# Designing a Minibinder Against Desulfoferrodoxin

The target is desulfoferrodoxin from Lachnospiraceae.

Target sequence: MEFYKCGSCQSIALEVIAGEDACEKSFGKLDSNCVEASNEKHLPAVERDGDTITVTVGSVEHPMLEEHYIMFIYLETCCGGILKKLKPNDAPKAVFQVPKGETPKAVYEYCNIHGLWKTEIA

Starting binder sequence: GIRNYFVLIEFDENGLPIASITYEDGEKIKDNIKPNSKYRYKVERLIVEGDTILIKILGRVKSFKEAKRILDEAVEEYKNQ

All structures here are computer models, and every effect on binding is predicted from them rather than measured.

## The binder's first and fifth strands

Round 1 changes the binder's isoleucine 9 to tryptophan, and predicted binding is essentially unchanged. On the binder's first strand, Ile9 rests against target Ile17. In a shifted pose, tryptophan instead lies against target Val16 and hydrogen-bonds to its backbone, apparently an even trade. The starting sequence remains the working design, the best so far and the basis for each comparison.

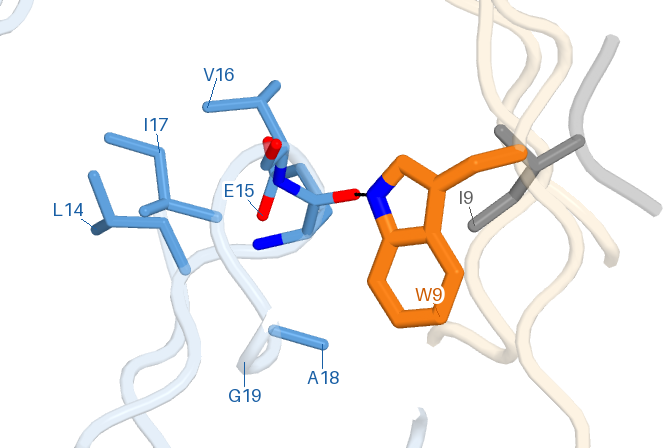
Isoleucine 9 to tryptophan near target Val16 and Ile17, with the old side chain gray, the new one orange and target residues blue. The close-ups each come from a single predicted structure, whose polar contacts are dashed; some don't hold up in repeat predictions, and the text doesn't count them.

Round 2 combines glutamate 27 to aspartate with lysine 56 to glutamate, and is inferior by the score. Binder Glu27 only grazes target Lys29, whereas Lys56, on the fifth strand, forms a salt bridge with target Glu102. The variant has no reliable pose. Turning that attraction into repulsion is a plausible cause, though neither substitution is tested alone.

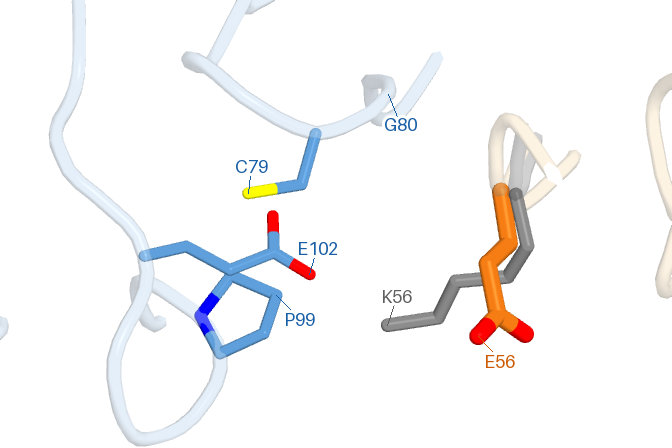
Lysine 56 to glutamate, with target Pro99 and Glu102.

In round 3, tyrosine 5 to phenylalanine and isoleucine 57 to glutamate are predicted to weaken binding greatly. Binder Tyr5 lies against target Tyr4 and Val16, while Ile57 covers target Cys79 and Gly80. Afterward, the binder cannot be placed with confidence. Either the lost hydroxyl or a charge replacing a nonpolar contact could be responsible.

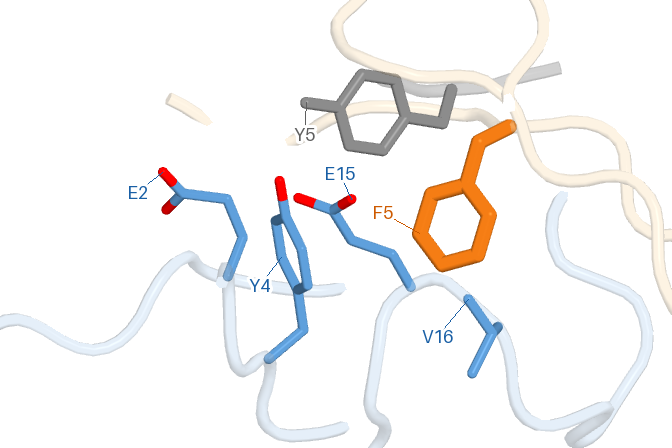
Tyrosine 5 to phenylalanine, with target Tyr4 and Val16.

Round 4, leucine 54 to tyrosine with isoleucine 57 to histidine, is superior by the score and becomes the working design. Tyr54 sits against target Ile82, as leucine did. His57 keeps the contacts with target Cys79 and Gly80, including a backbone hydrogen bond to Cys79. The pose shifts, and binder Ile55 leaves target Tyr74. Flat rings may cover these surfaces better, but the contacts do not show which substitution helps.

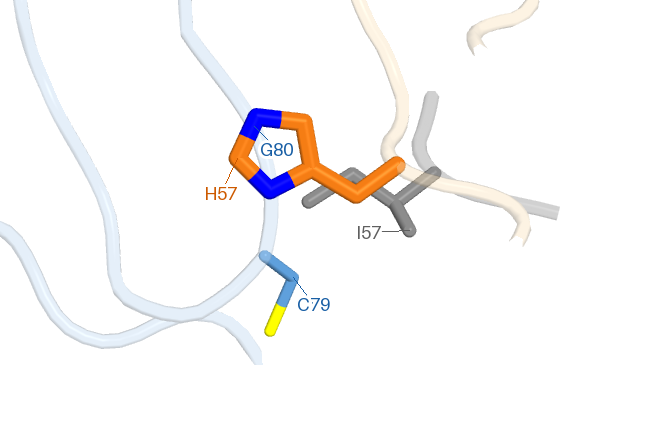
Isoleucine 57 to histidine, with target Cys79 and Gly80.

## The loop at 51 and the binder's N-terminal half

Round 5 lengthens aspartate 51 to glutamate, which is predicted to weaken binding. In this binder loop, both residues touch target Lys85, bond backbone to backbone with it, and form a salt bridge with target Lys87. The contacts leave the loss unexplained, though the extra methylene may fit less comfortably.

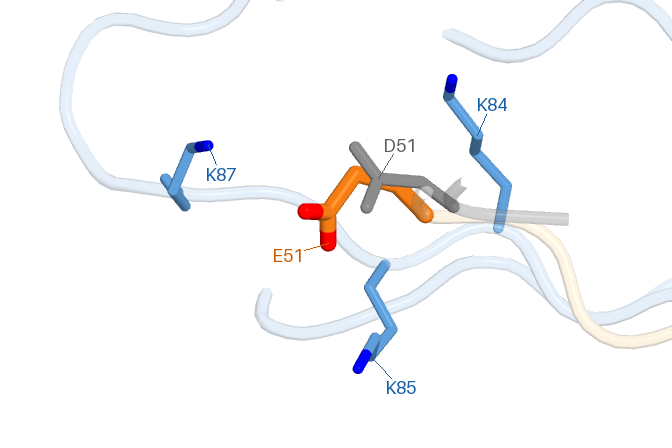
Aspartate 51 to glutamate, with target Lys84, Lys85 and Lys87.

Round 6 pairs phenylalanine 6 to isoleucine with valine 7 to leucine, and the result is inferior by the score. Binder Phe6 brushes target Leu14, Val7 now has no lasting contact, and neither replacement engages the target. So small a change at the interface hardly accounts for the decline.

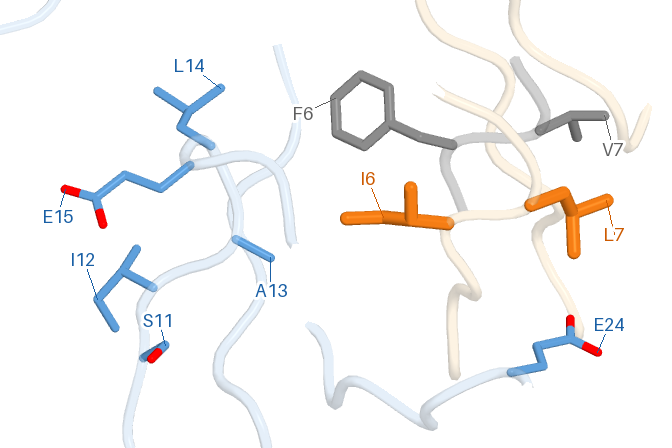
Phenylalanine 6 to isoleucine and valine 7 to leucine, with target Leu14 and Glu15.

In round 7, isoleucine 2 to valine and tyrosine 54 to alanine prove far inferior by the score. No dependable pose emerges. Binder Ile2 only skims target Phe27 and Lys29, so suspicion falls on position 54, where alanine's methyl group offers little to cover target Ile82.

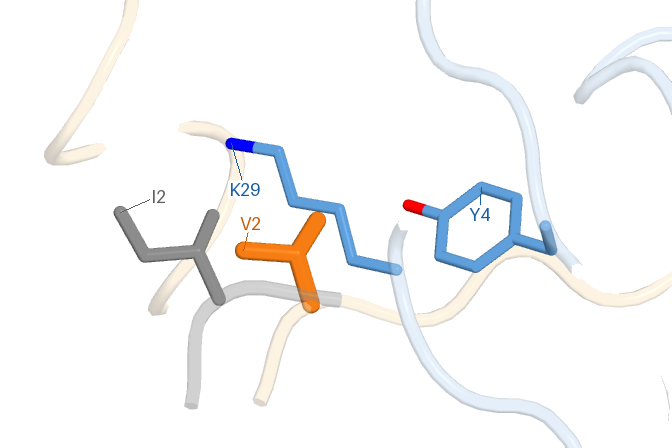
Isoleucine 2 to valine, with target Tyr4 and Lys29.

Round 8, isoleucine 9 to glutamate with isoleucine 29 to valine, scores about level with the working design. Binder Ile9 has no persistent contact in the current pose, and glutamate merely grazes target Val16, Ile17 and Ala18. Shortening binder Ile29 removes its contact with target Lys29. Both positions appear tolerant.

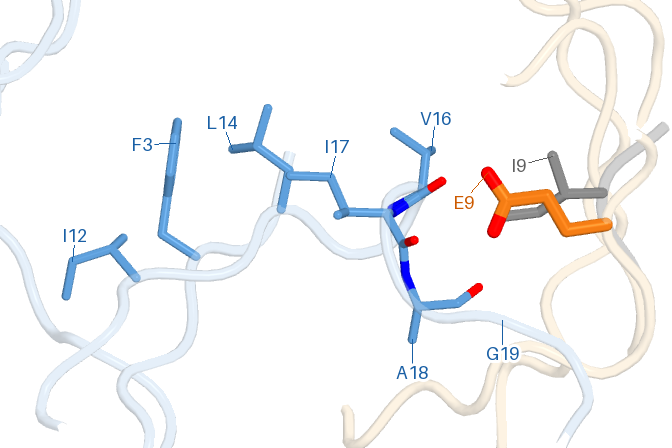
Isoleucine 9 to glutamate, with target Val16, Ile17 and Ala18.

Round 9 changes aspartate 51 to tryptophan and is predicted to weaken binding sharply. Aspartate engages target Lys85 and Lys87, while the tryptophan variant finds no convincing pose. Together with the glutamate result, this suggests that the site disfavors larger side chains.

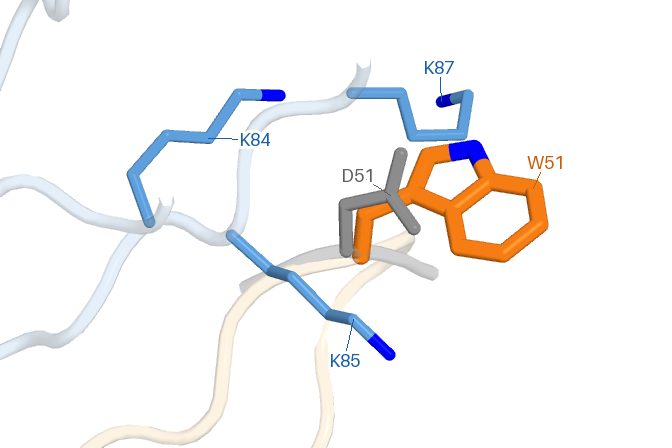
Aspartate 51 to tryptophan, laid onto the earlier pose, with target Lys84, Lys85 and Lys87.

## The strand pairing and its periphery

In round 10, isoleucine 53 to methionine and histidine 57 to leucine are inferior by the score. Both keep their backbone hydrogen bonds, but binder Met53 no longer nestles against target Leu83, and Leu57 loses target Gly80. As the pose shifts, binder Ile55 regains target Tyr74 and Lys56 loses its salt bridge to target Glu102. Backbone pairing alone seems insufficient without well-fitting side chains.

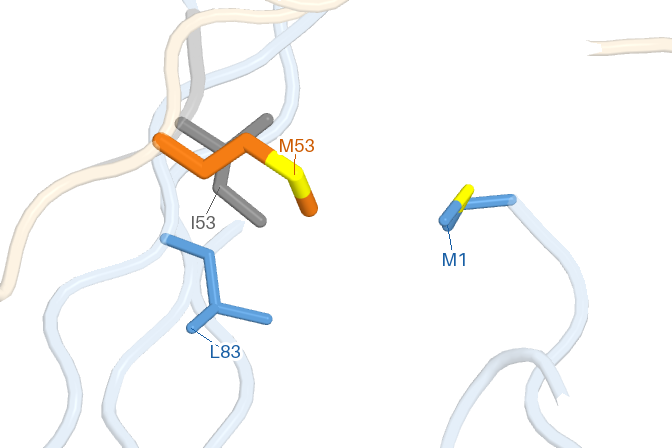
Isoleucine 53 to methionine, with target Met1 and Leu83.

Round 11 brings isoleucine 2 to leucine and phenylalanine 6 to asparagine, with little change in predicted binding. The pose moves, and binder position 2 swaps glancing contacts with target Phe27 and Lys29 for one with Ile17. Asn6 loses the faint touch on target Leu14, so that contact appears dispensable.

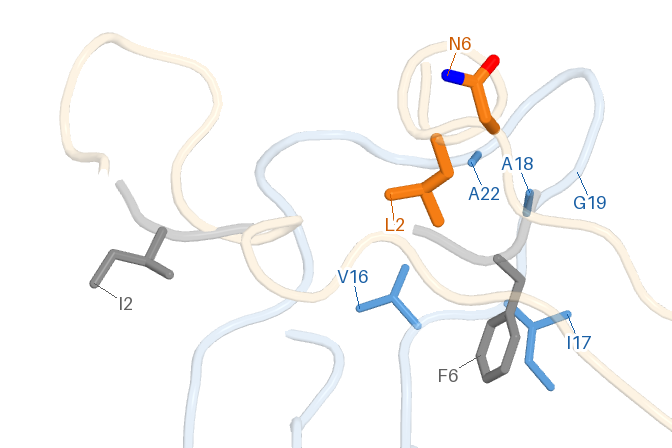
Phenylalanine 6 to asparagine and isoleucine 2 to leucine, with the old binder laid onto the new pose near target Val16 and Ile17.

Round 12, phenylalanine 11 to lysine with asparagine 14 to aspartate, is predicted to strengthen binding, and both substitutions enter the working design. Binder Phe11 has no stable contact, but lysine forms salt bridges with target Glu20 and Asp21, lying against Glu20 and hydrogen-bonding to its backbone. Binder position 14 stays off the target, and the shifted pose costs Ile53 its packing against target Leu83. A positive charge meeting an acidic patch is the likely benefit, although lysine is not tested alone.

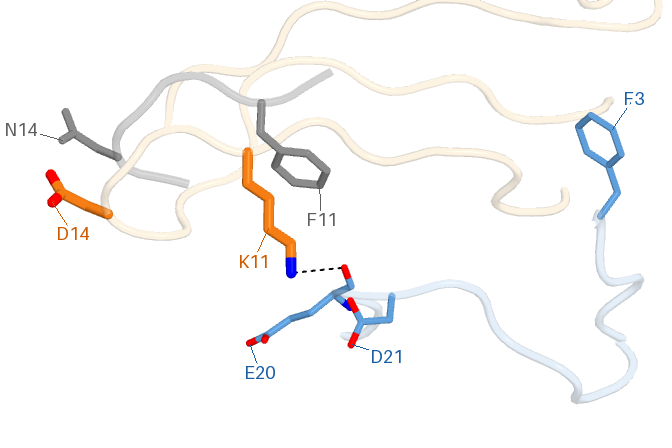
Phenylalanine 11 to lysine and asparagine 14 to aspartate, with target Glu20 and Asp21.

In round 13, threonine 52 to isoleucine and isoleucine 53 to alanine are far inferior by the score. Binder Thr52 lightly touches target Ile82, Leu83 and Lys84, while Ile53 now rests on target Ile17 and bonds to the Leu83 backbone. The variant's placement is uncertain. Alanine may remove needed nonpolar bulk, and it also favors strands less than isoleucine does.

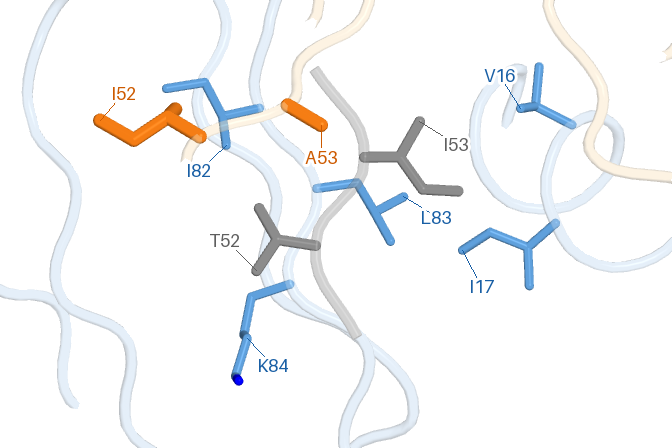
Isoleucine 53 to alanine and threonine 52 to isoleucine, laid onto the earlier pose, with target Ile17, Leu83 and Lys84.

Round 14 tries aspartate 51 to asparagine, and the score barely moves. Asparagine gives up the salt bridge to target Lys87 and the packing against Lys84, but keeps the backbone pairing with Lys85 and adds a hydrogen bond to that backbone. In the adjusted pose, binder Thr52 and Ile53 settle against target Lys84 and Leu83, respectively. Across the variants at 51, size seems to matter more than charge.

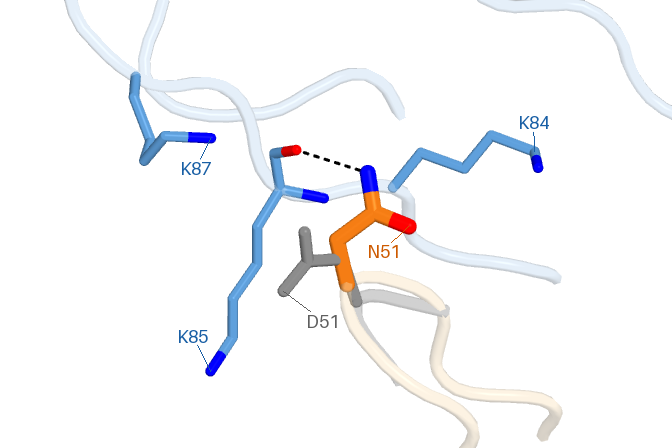
Aspartate 51 to asparagine, with target Lys84, Lys85 and Lys87.

Round 15, isoleucine 33 to valine with histidine 57 to aspartate, is predicted to weaken binding. Binder position 33 has no steady contact either way. The pose shifts, and Asp57 retains the backbone bond to target Cys79 but stops covering Cys79 and Gly80. A short, charged side chain probably suits this uncharged surface poorly.

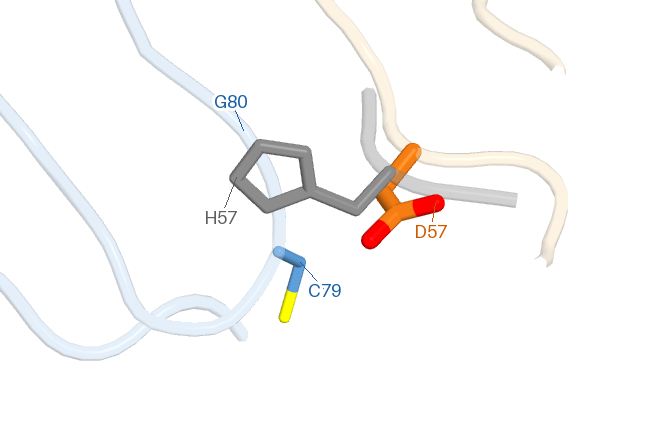
Histidine 57 to aspartate, with target Cys79 and Gly80.

## The binder's fourth and fifth strands

In round 16, isoleucine 33 to glutamine and leucine 46 to methionine leave predicted binding much the same. Binder position 33 remains away from the target. On the fourth strand, Leu46 leans on target Val16, a contact that methionine drops as the pose shifts, apparently at little cost.

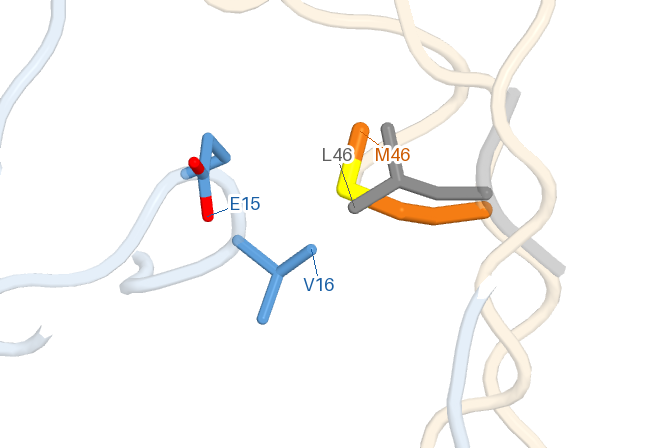
Leucine 46 to methionine, with target Glu15 and Val16.

Round 17 combines threonine 52 to arginine with isoleucine 55 to glutamate, and is far inferior by the score. Binder Thr52 makes only light contacts, while Ile55 pairs backbones with target Gly81. The variant yields no trustworthy pose. Glutamate may bring charge into nonpolar surroundings, or arginine may be repelled by target Lys84.

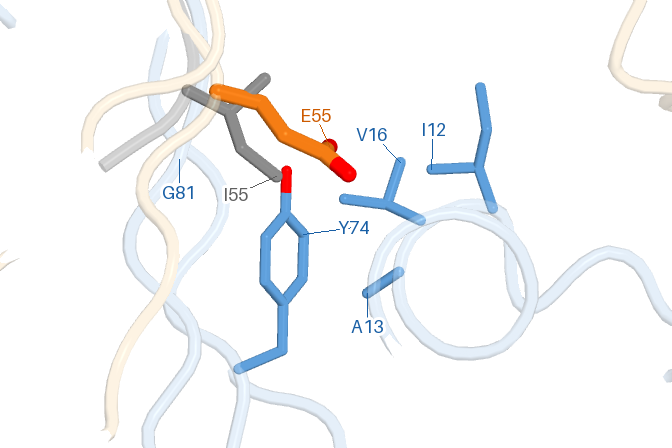
Isoleucine 55 to glutamate, laid onto the earlier pose, with target Val16, Tyr74 and Gly81.

Round 18 changes lysine 42 to phenylalanine, which is predicted to strengthen binding greatly and joins the working design. On the binder's fourth strand, Lys42 has no lasting target contact, and phenylalanine only brushes target Glu15. The pose shifts, however: binder Lys11 gains a salt bridge with target Glu15, while Phe6 loses its contact there. Binder Gly15 hydrogen-bonds through its backbone to target Tyr4, and Leu16 settles against that tyrosine. The benefit therefore seems indirect, arising from how the whole binder sits.

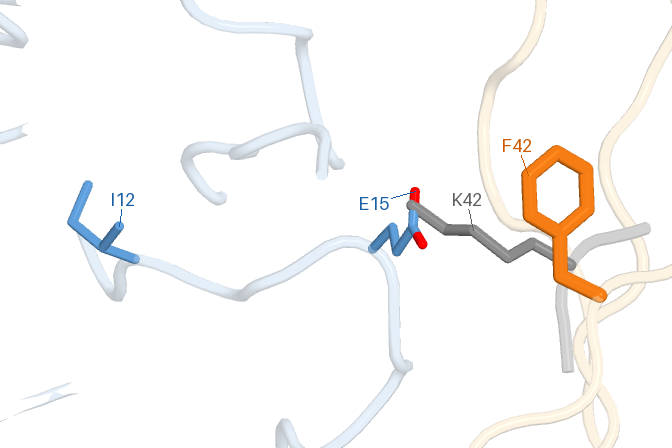
Lysine 42 to phenylalanine, with target Ile12 and Glu15.

## What the target asks of a binder

The best design overall carries Lys11, Asp14, Phe42, Tyr54 and His57. It is far superior to the start by the score, and its interface is modelled with confidence.

Final binder sequence: GIRNYFVLIEKDEDGLPIASITYEDGEKIKDNIKPNSKYRYFVERLIVEGDTIYIKHLGRVKSFKEAKRILDEAVEEYKNQ

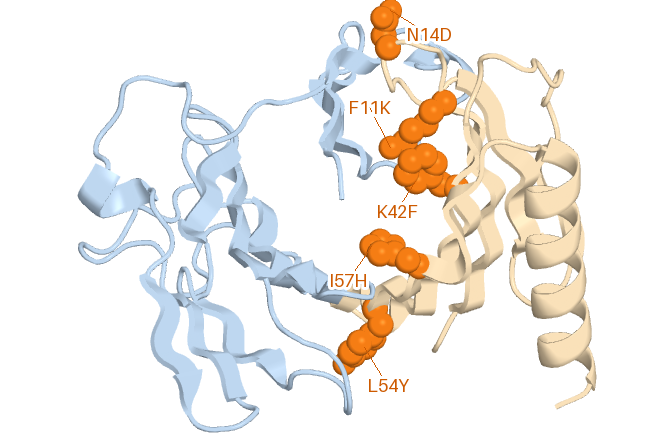
The final complex, with the target pale blue, the binder pale orange and side chains that differ from the start as orange spheres.

The predictions favor a binder whose positions 51, 53, 55 and 57 pair backbones with target Lys85, Leu83, Gly81 and Cys79. Along this stretch they favor a compact aspartate or asparagine at 51, isoleucine at 53 against target Leu83, and isoleucine at 55 against target Met1 and Tyr74. Tyrosine at 54 covers target Ile82, lysine at 56 meets target Glu102, and histidine at 57 covers target Cys79 and Gly80.

Beyond that stretch, they favor lysine at 11 near the target's acidic residues, ultimately Glu15, and phenylalanine at 42, with the binder's loop of Gly15, Leu16 and Pro17 against target Tyr4. They argue most clearly against enlarging position 51. With less certainty, since these substitutions come in pairs, they also disfavor alanine at 53 or 54 and acidic side chains at 55, 56 or 57.